Stepwise mutation of a minibinder against a Myroides four helix bundle protein

The target is a four helix bundle protein from Myroides.

Target sequence: MSFVSVYQRDAMLIKSLELKLTIYKLTLENFKEDHLGAIAKMREISGMISLYIGLGLKSQIEEDFVCYLDDISNCCMTLEKQILLCGQLGFLINEDIVSLLDLKNIIFDFVGKQLFESRTANYYRLLHYRFT

Starting binder sequence: MKKEEVLDRPERLIELYARIIEKAKELDKNKPEDDPEVSRKIQELIDRAYEIADIINELLDSL

The predicted pose of the binder on its target:
Amino acid sequence: MSFVSVYQRDAMLIKSLELKLTIYKLTLENFKEDHLGAIAKMREISGMISLYIGLGLKSQIEEDFVCYLDDISNCCMTLEKQILLCGQLGFLINEDIVSLLDLKNIIFDFVGKQLFESRTANYYRLLHYRFT
Amino acid sequence: MKKEEVLDRPERLIELYARIIEKAKELDKNKPEDDPEVSRKIQELIDRAYEIADIINELLDSL
């Protein structure tokens, strides 16, 4: 098992915890004013990202982490919508929005790379089967 | 107590997680191939890091 590939997934768990912590930091003062539940939903989705990464990492089966990749990707897309909504509602300033999207995109880009590599491996397997 | 202070412990635990993973990476980088004692130590560090991640999530979820 290569040094780089083993620990890239642990680095994503760290990043997801940093994202969740940052959301809590930036919304501590405004949470009592969250009458529509926009901050609560943002916090919830960030927690789902950390949960899915953590569950995949704790599994002894590589296939479980791959199964969570689509769920993580969907959470990242939904989180972006919630971050922008909280900005529109005045709970986040533009600097904070940029910081949160940057953290989220580190995770989103990693998941996208993993999904692409999984699909590419399956394509080559199917291609070899068809031409052998 | 200020609400900002309730985030100090999760923040310190994230830093601890990162240090434990860096230690595991350093051991893995330097290990002889198939050394079971070093591999066991690496796994202990990784298991400890996952326990810390669970504590961080529990602390944040309690807010």

All complexes are modeled and all binding outcomes are predicted from them, not measured.

1. The first candidate introduces K3Y and E11L into the starting binder's first helix. K3 rests against target L28, while E11 touches target L21 and forms a salt bridge with target K25. The pair is predicted to weaken binding and is dropped. Both new side chains keep the leucine contacts, but L11 cannot pair with a lysine, so the missing salt bridge may contribute.

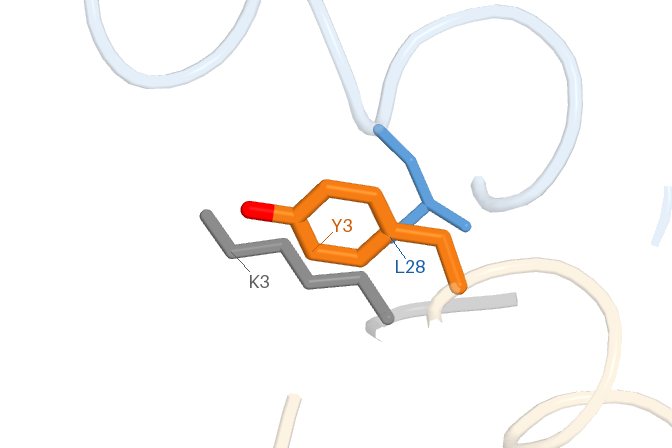
K3Y beside target L28, with the old side chain in gray, the new one in orange and target residues in blue. These views use one predicted model apiece and draw its polar contacts as dashes; only those that persist from model to model count as bonds in the text.

2. D61E lengthens a second-helix aspartate that pairs with target K20. Predicted binding weakens, so the starting sequence remains the working design. E61 retains the salt bridge, although a more flexible side chain may cost more to hold in place. Farther away, target Y7 trades its contacts with binder A24 for a hydrogen bond to binder D28.

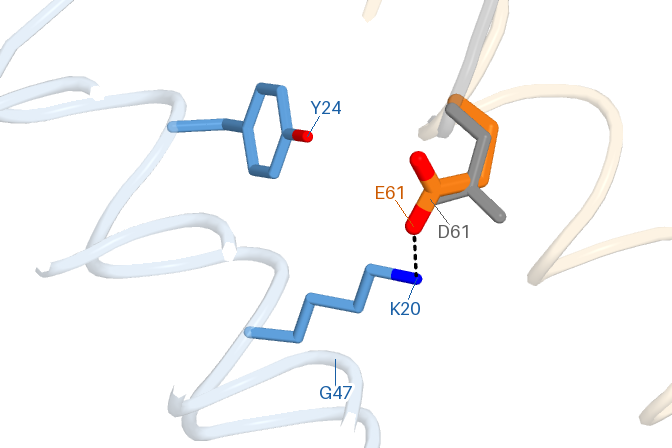
D61E with target K20, Y24 and G47.

3. I21M and Y50R alter both helices around target D10. I21 lies against this aspartate, while Y50 hydrogen-bonds to it and touches target L57 and K58. Together they are predicted to strengthen binding greatly, and both enter the working design. R50 forms a salt bridge with target D10 and a hydrogen bond to the backbone of target L57. M21 spans target D10 and Y7, and binder E22 gains a hydrogen bond to that tyrosine. Charge pairing and methionine's longer reach plausibly both help, though their effects cannot be separated.

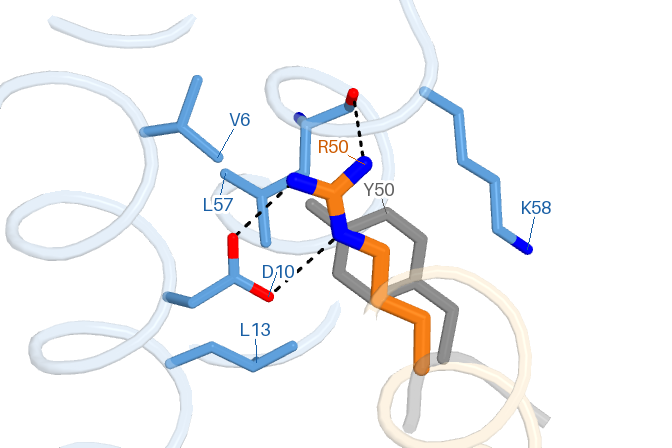
Y50R among target V6, D10, L13, L57 and K58.

4. E58A removes a second-helix carboxylate that has no persistent contact with the target. Predicted binding is essentially unchanged, and E58 stays. The alanine finds no partner either, suggesting that this position matters little to the interface.

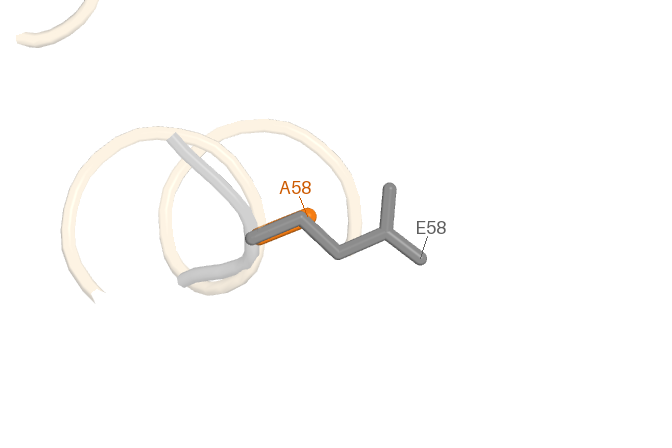
E58A, with no target residue near enough to show.

5. R50H replaces the arginine that engages target D10 and L57. The mutation is predicted to weaken binding and is not kept. H50 still touches the leucine but offers the aspartate only a hydrogen bond. Histidine is shorter and mostly neutral, which supports the inference that target D10 favors a positively charged partner.

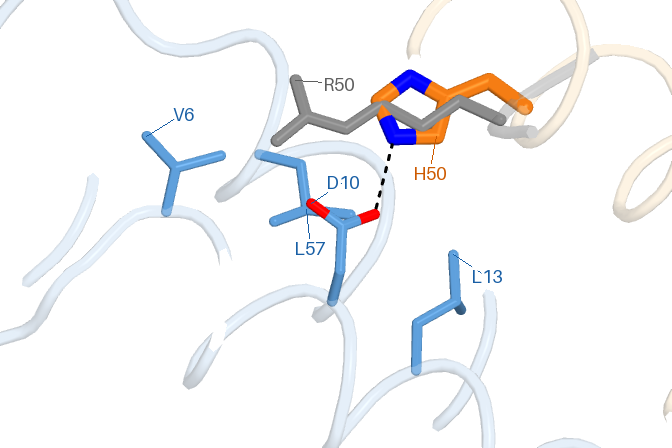
R50H with target V6, D10, L13 and L57.

6. D61E is now applied to the updated working design, where D61 still pairs with target K20. This time binding is predicted to weaken sharply, and aspartate is retained. The salt bridge again survives, but binder L60 loses contact with target Y24, and binder R50 loses its hydrogen bond to the target backbone. Both D61E candidates suggest that side-chain length matters here even when charge is preserved.

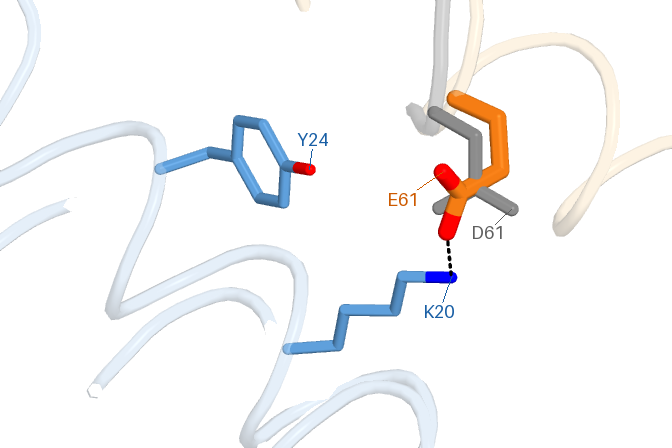
D61E beside target K20 and Y24.

7. I14K and E22M change the first helix, where binder I14 sits against target L17, E18 and L21, and E22 hydrogen-bonds to target Y7. The candidate is predicted to bind much more weakly and is discarded. K14 touches target I14, E18 and L21 but leaves L17, while M22 only grazes the tyrosine. A charge on a largely nonpolar patch and the lost hydrogen bond are both plausible costs.

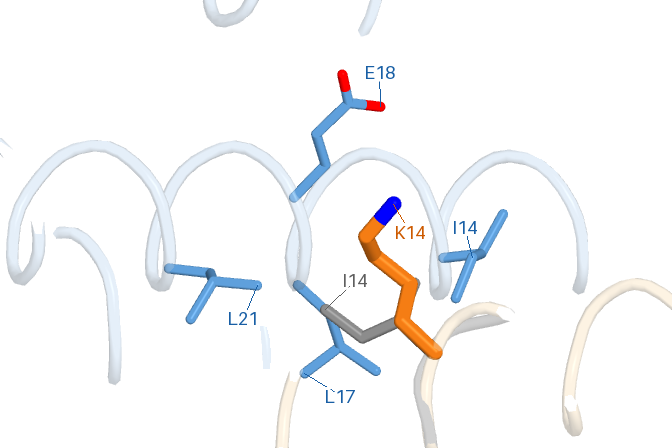
Binder I14K facing target I14, L17, E18 and L21.

8. K3R is combined with Y17A. In the working design, K3 touches target L28 and pairs with target E29, while Y17, midway along the first helix, hydrogen-bonds to target D10 and covers target L13, I14 and L17. The mutations are predicted to weaken binding, and neither is kept. R3 gains a hydrogen bond to the backbone of target L28 but loses the salt bridge, and A17 reaches only target I14. Removing the ring probably leaves this surface poorly covered.

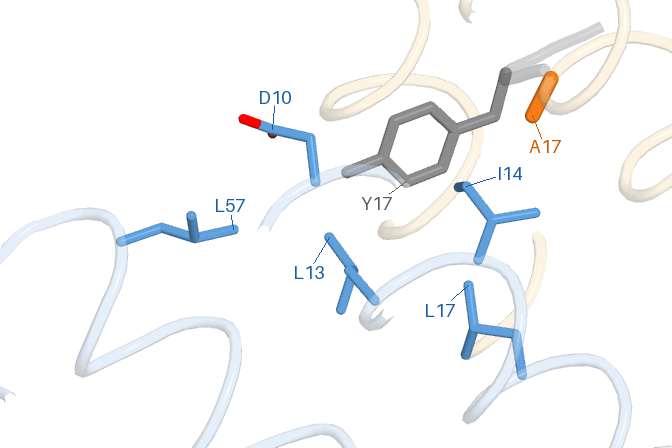
Y17A with target D10, L13, I14, L17 and L57.

9. A53V and D54Y enlarge neighbors in the second helix. A53 contacts target L13, and D54 forms a salt bridge with target K58. Predicted binding weakens greatly, leaving the working design as it was. V53 extends to target L17 as well, but Y54 makes no lasting contact. The lost charge pair, or crowding by the branched valine, may outweigh the added packing.

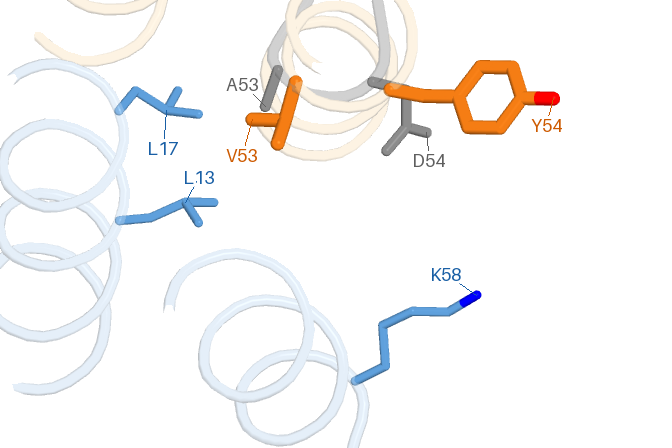
A53V and D54Y near target L13, L17 and K58.

10. Y17M and M21I replace the tyrosine lying across target D10, L13, I14 and L17 and the methionine touching target Y7 and D10. Binding is predicted to stay about the same, and the candidate is not adopted. The binder takes a different pose, with M17 against target L21 and Y24, and I21 against target L17 and L21. The result therefore says little about how these side chains suit the original arrangement.

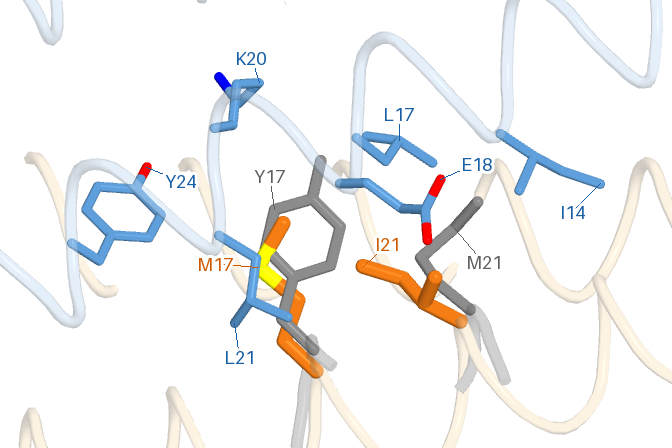
Y17M and M21I near target L17, L21 and Y24, with the old binder superimposed on the new pose.

11. E11K and I14S alter binder residues that share target L21. E11 also pairs with target K25, and binder I14 also meets target L17 and E18. The combination is predicted to weaken binding substantially and is dropped. K11 keeps the leucine contact without the salt bridge, and S14 merely brushes target I14 and L21. Like charges near each other and reduced hydrophobic burial are likely explanations.

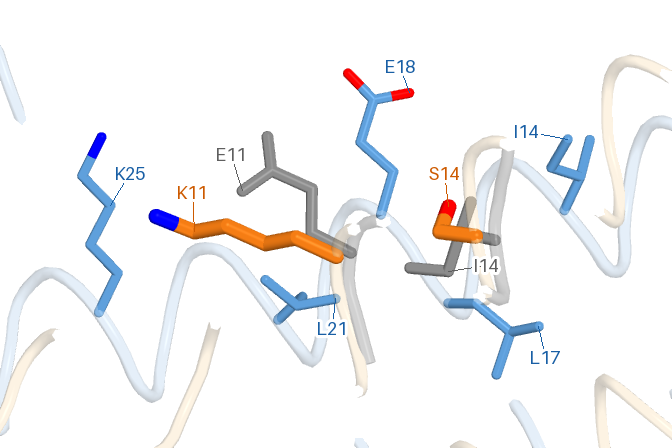
Binder E11K and I14S with target I14, L17, E18, L21 and K25.

12. K3L and D54Q neutralize the binder residues paired with target E29 and K58, respectively. Much weaker binding is predicted, so both charges stay in the working design. L3 preserves the lysine's contact with target L28, but Q54 has no stable partner. Both salt bridges disappear, and either loss could contribute.

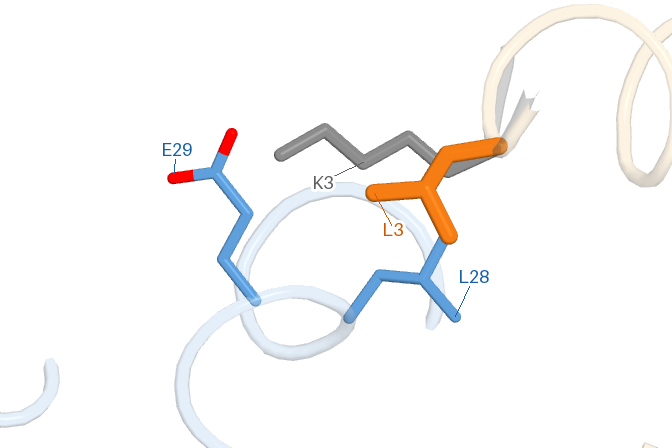
K3L beside target L28 and E29.

13. K3L returns with A18S, also in the first helix. K3 contacts target L28 and E29, whereas A18 just skims target I14. This pair is also predicted to weaken binding greatly and is set aside. L3 keeps only the leucine contact, and S18 remains marginal. Binder D54 loses its bridge to target K58, and binder Y17 leaves target L17. Lost charge pairs may again matter, as may serine's lower helix propensity.

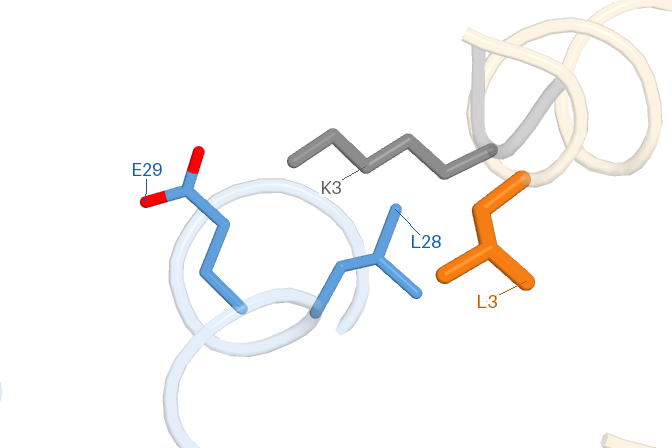
K3L, from the candidate carrying A18S, with target L28 and E29.

14. I42W and D54E enlarge second-helix residues that touch target F3 and pair with target K58, respectively. They are predicted to weaken binding markedly, and neither is carried forward. W42 shifts to target V6 and Y7, hydrogen-bonding to the latter, while E54 keeps the salt bridge. Binder E22 loses its own bond to that tyrosine, and binder L7 and Y17 lose some packing. The bulky indole may disturb the fit, although the longer acid could also be responsible.

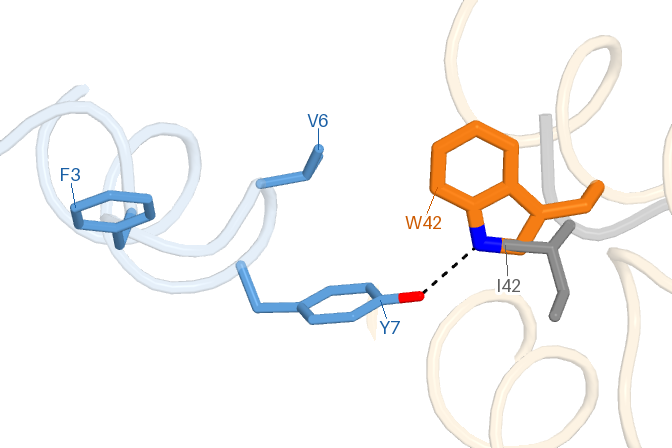
I42W among target F3, V6 and Y7.

15. I56V trims a second-helix side chain that rests on target L17. The mutation is predicted to strengthen binding and joins the working design. V56 keeps the same partner, so the contacts do not explain the gain, though a smaller residue may fit more comfortably. Binder R50 loses its hydrogen bond to the backbone of target L57, suggesting that this bond is dispensable.

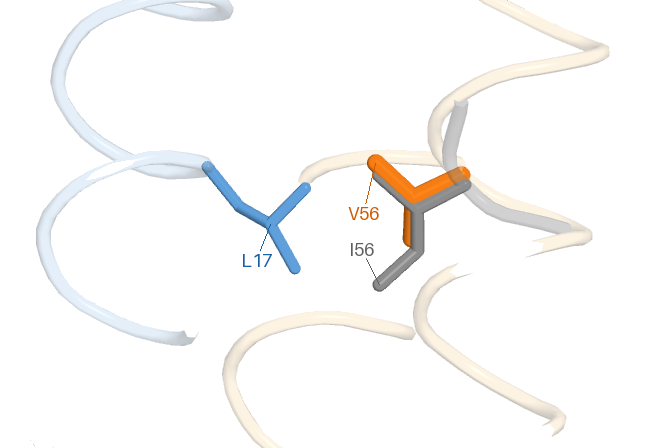
I56V against target L17.

16. V6I adds a carbon to a first-helix binder residue with no consistent target contact. The mutation is predicted to leave binding roughly unchanged, and valine remains. Isoleucine likewise stays off the interface, which probably accounts for the tolerance.

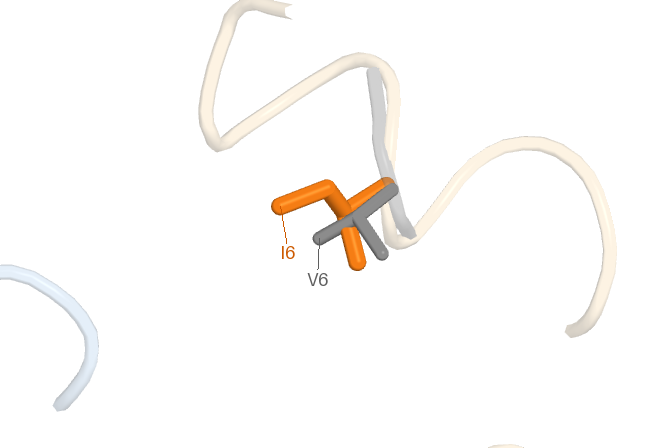
Binder V6I, with no target residue within drawing distance.

17. E4Q and P10A change first-helix residues that lightly brush target L28 and L21, respectively. The pair is predicted to strengthen binding, and both mutations are kept. Q4 and A10 remain peripheral, and binder L60 loses a backbone hydrogen bond with target Y24, so the contacts offer no clear explanation. Replacing proline may favor the helix, and removing a negative charge may improve local electrostatics, but neither mutation is tested alone.

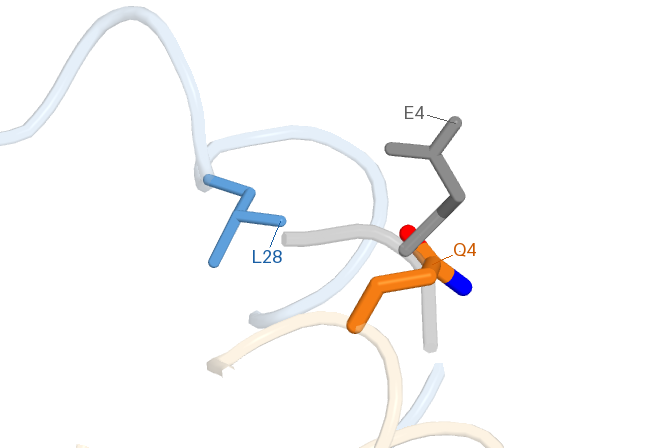
E4Q near target L28.

The best design overall carries E4Q, P10A, I21M, Y50R and I56V. It is predicted to bind far more strongly than the starting binder, and its interface is modeled with confidence.

Final binder sequence: MKKQEVLDRAERLIELYARIMEKAKELDKNKPEDDPEVSRKIQELIDRAREIADIVNELLDSL

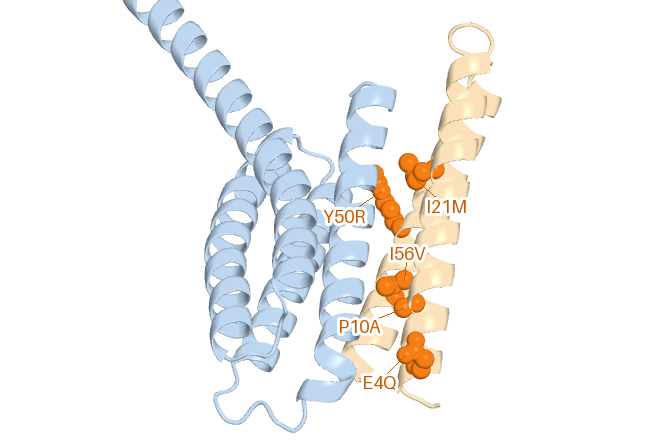
The final complex, with the target in pale blue, the binder in pale orange and the mutated side chains as orange spheres.

The predictions favor a binder that covers the target's nonpolar stripe of L13, I14, L17, L21, Y24 and L28 with well-fitted hydrophobic side chains. Binder L7, I14, Y17, L60 and L63 supply the larger groups, with a small alanine at 53 and valine preferred to isoleucine at 56. Around target D10, the favored arrangement combines a positive charge from binder R50, a hydrogen bond from Y17 and flexible packing from M21. Nearby, binder E22 hydrogen-bonds to target Y7, and binder I42 meets target F3.

Along the edges, the models favor acidic binder residues opposite target lysines: E11 for K25 and the short D61 for K20, which also hydrogen-bonds to binder N57. Binder K3 and D54 appear worth keeping, although they are only mutated alongside other residues and their salt bridges are not evident in the final model. The predictions argue against histidine at binder position 50 and glutamate at 61. Less directly, paired mutations argue against polar residues at 14, alanine at 17, tryptophan at 42 and loss of the acid at 11.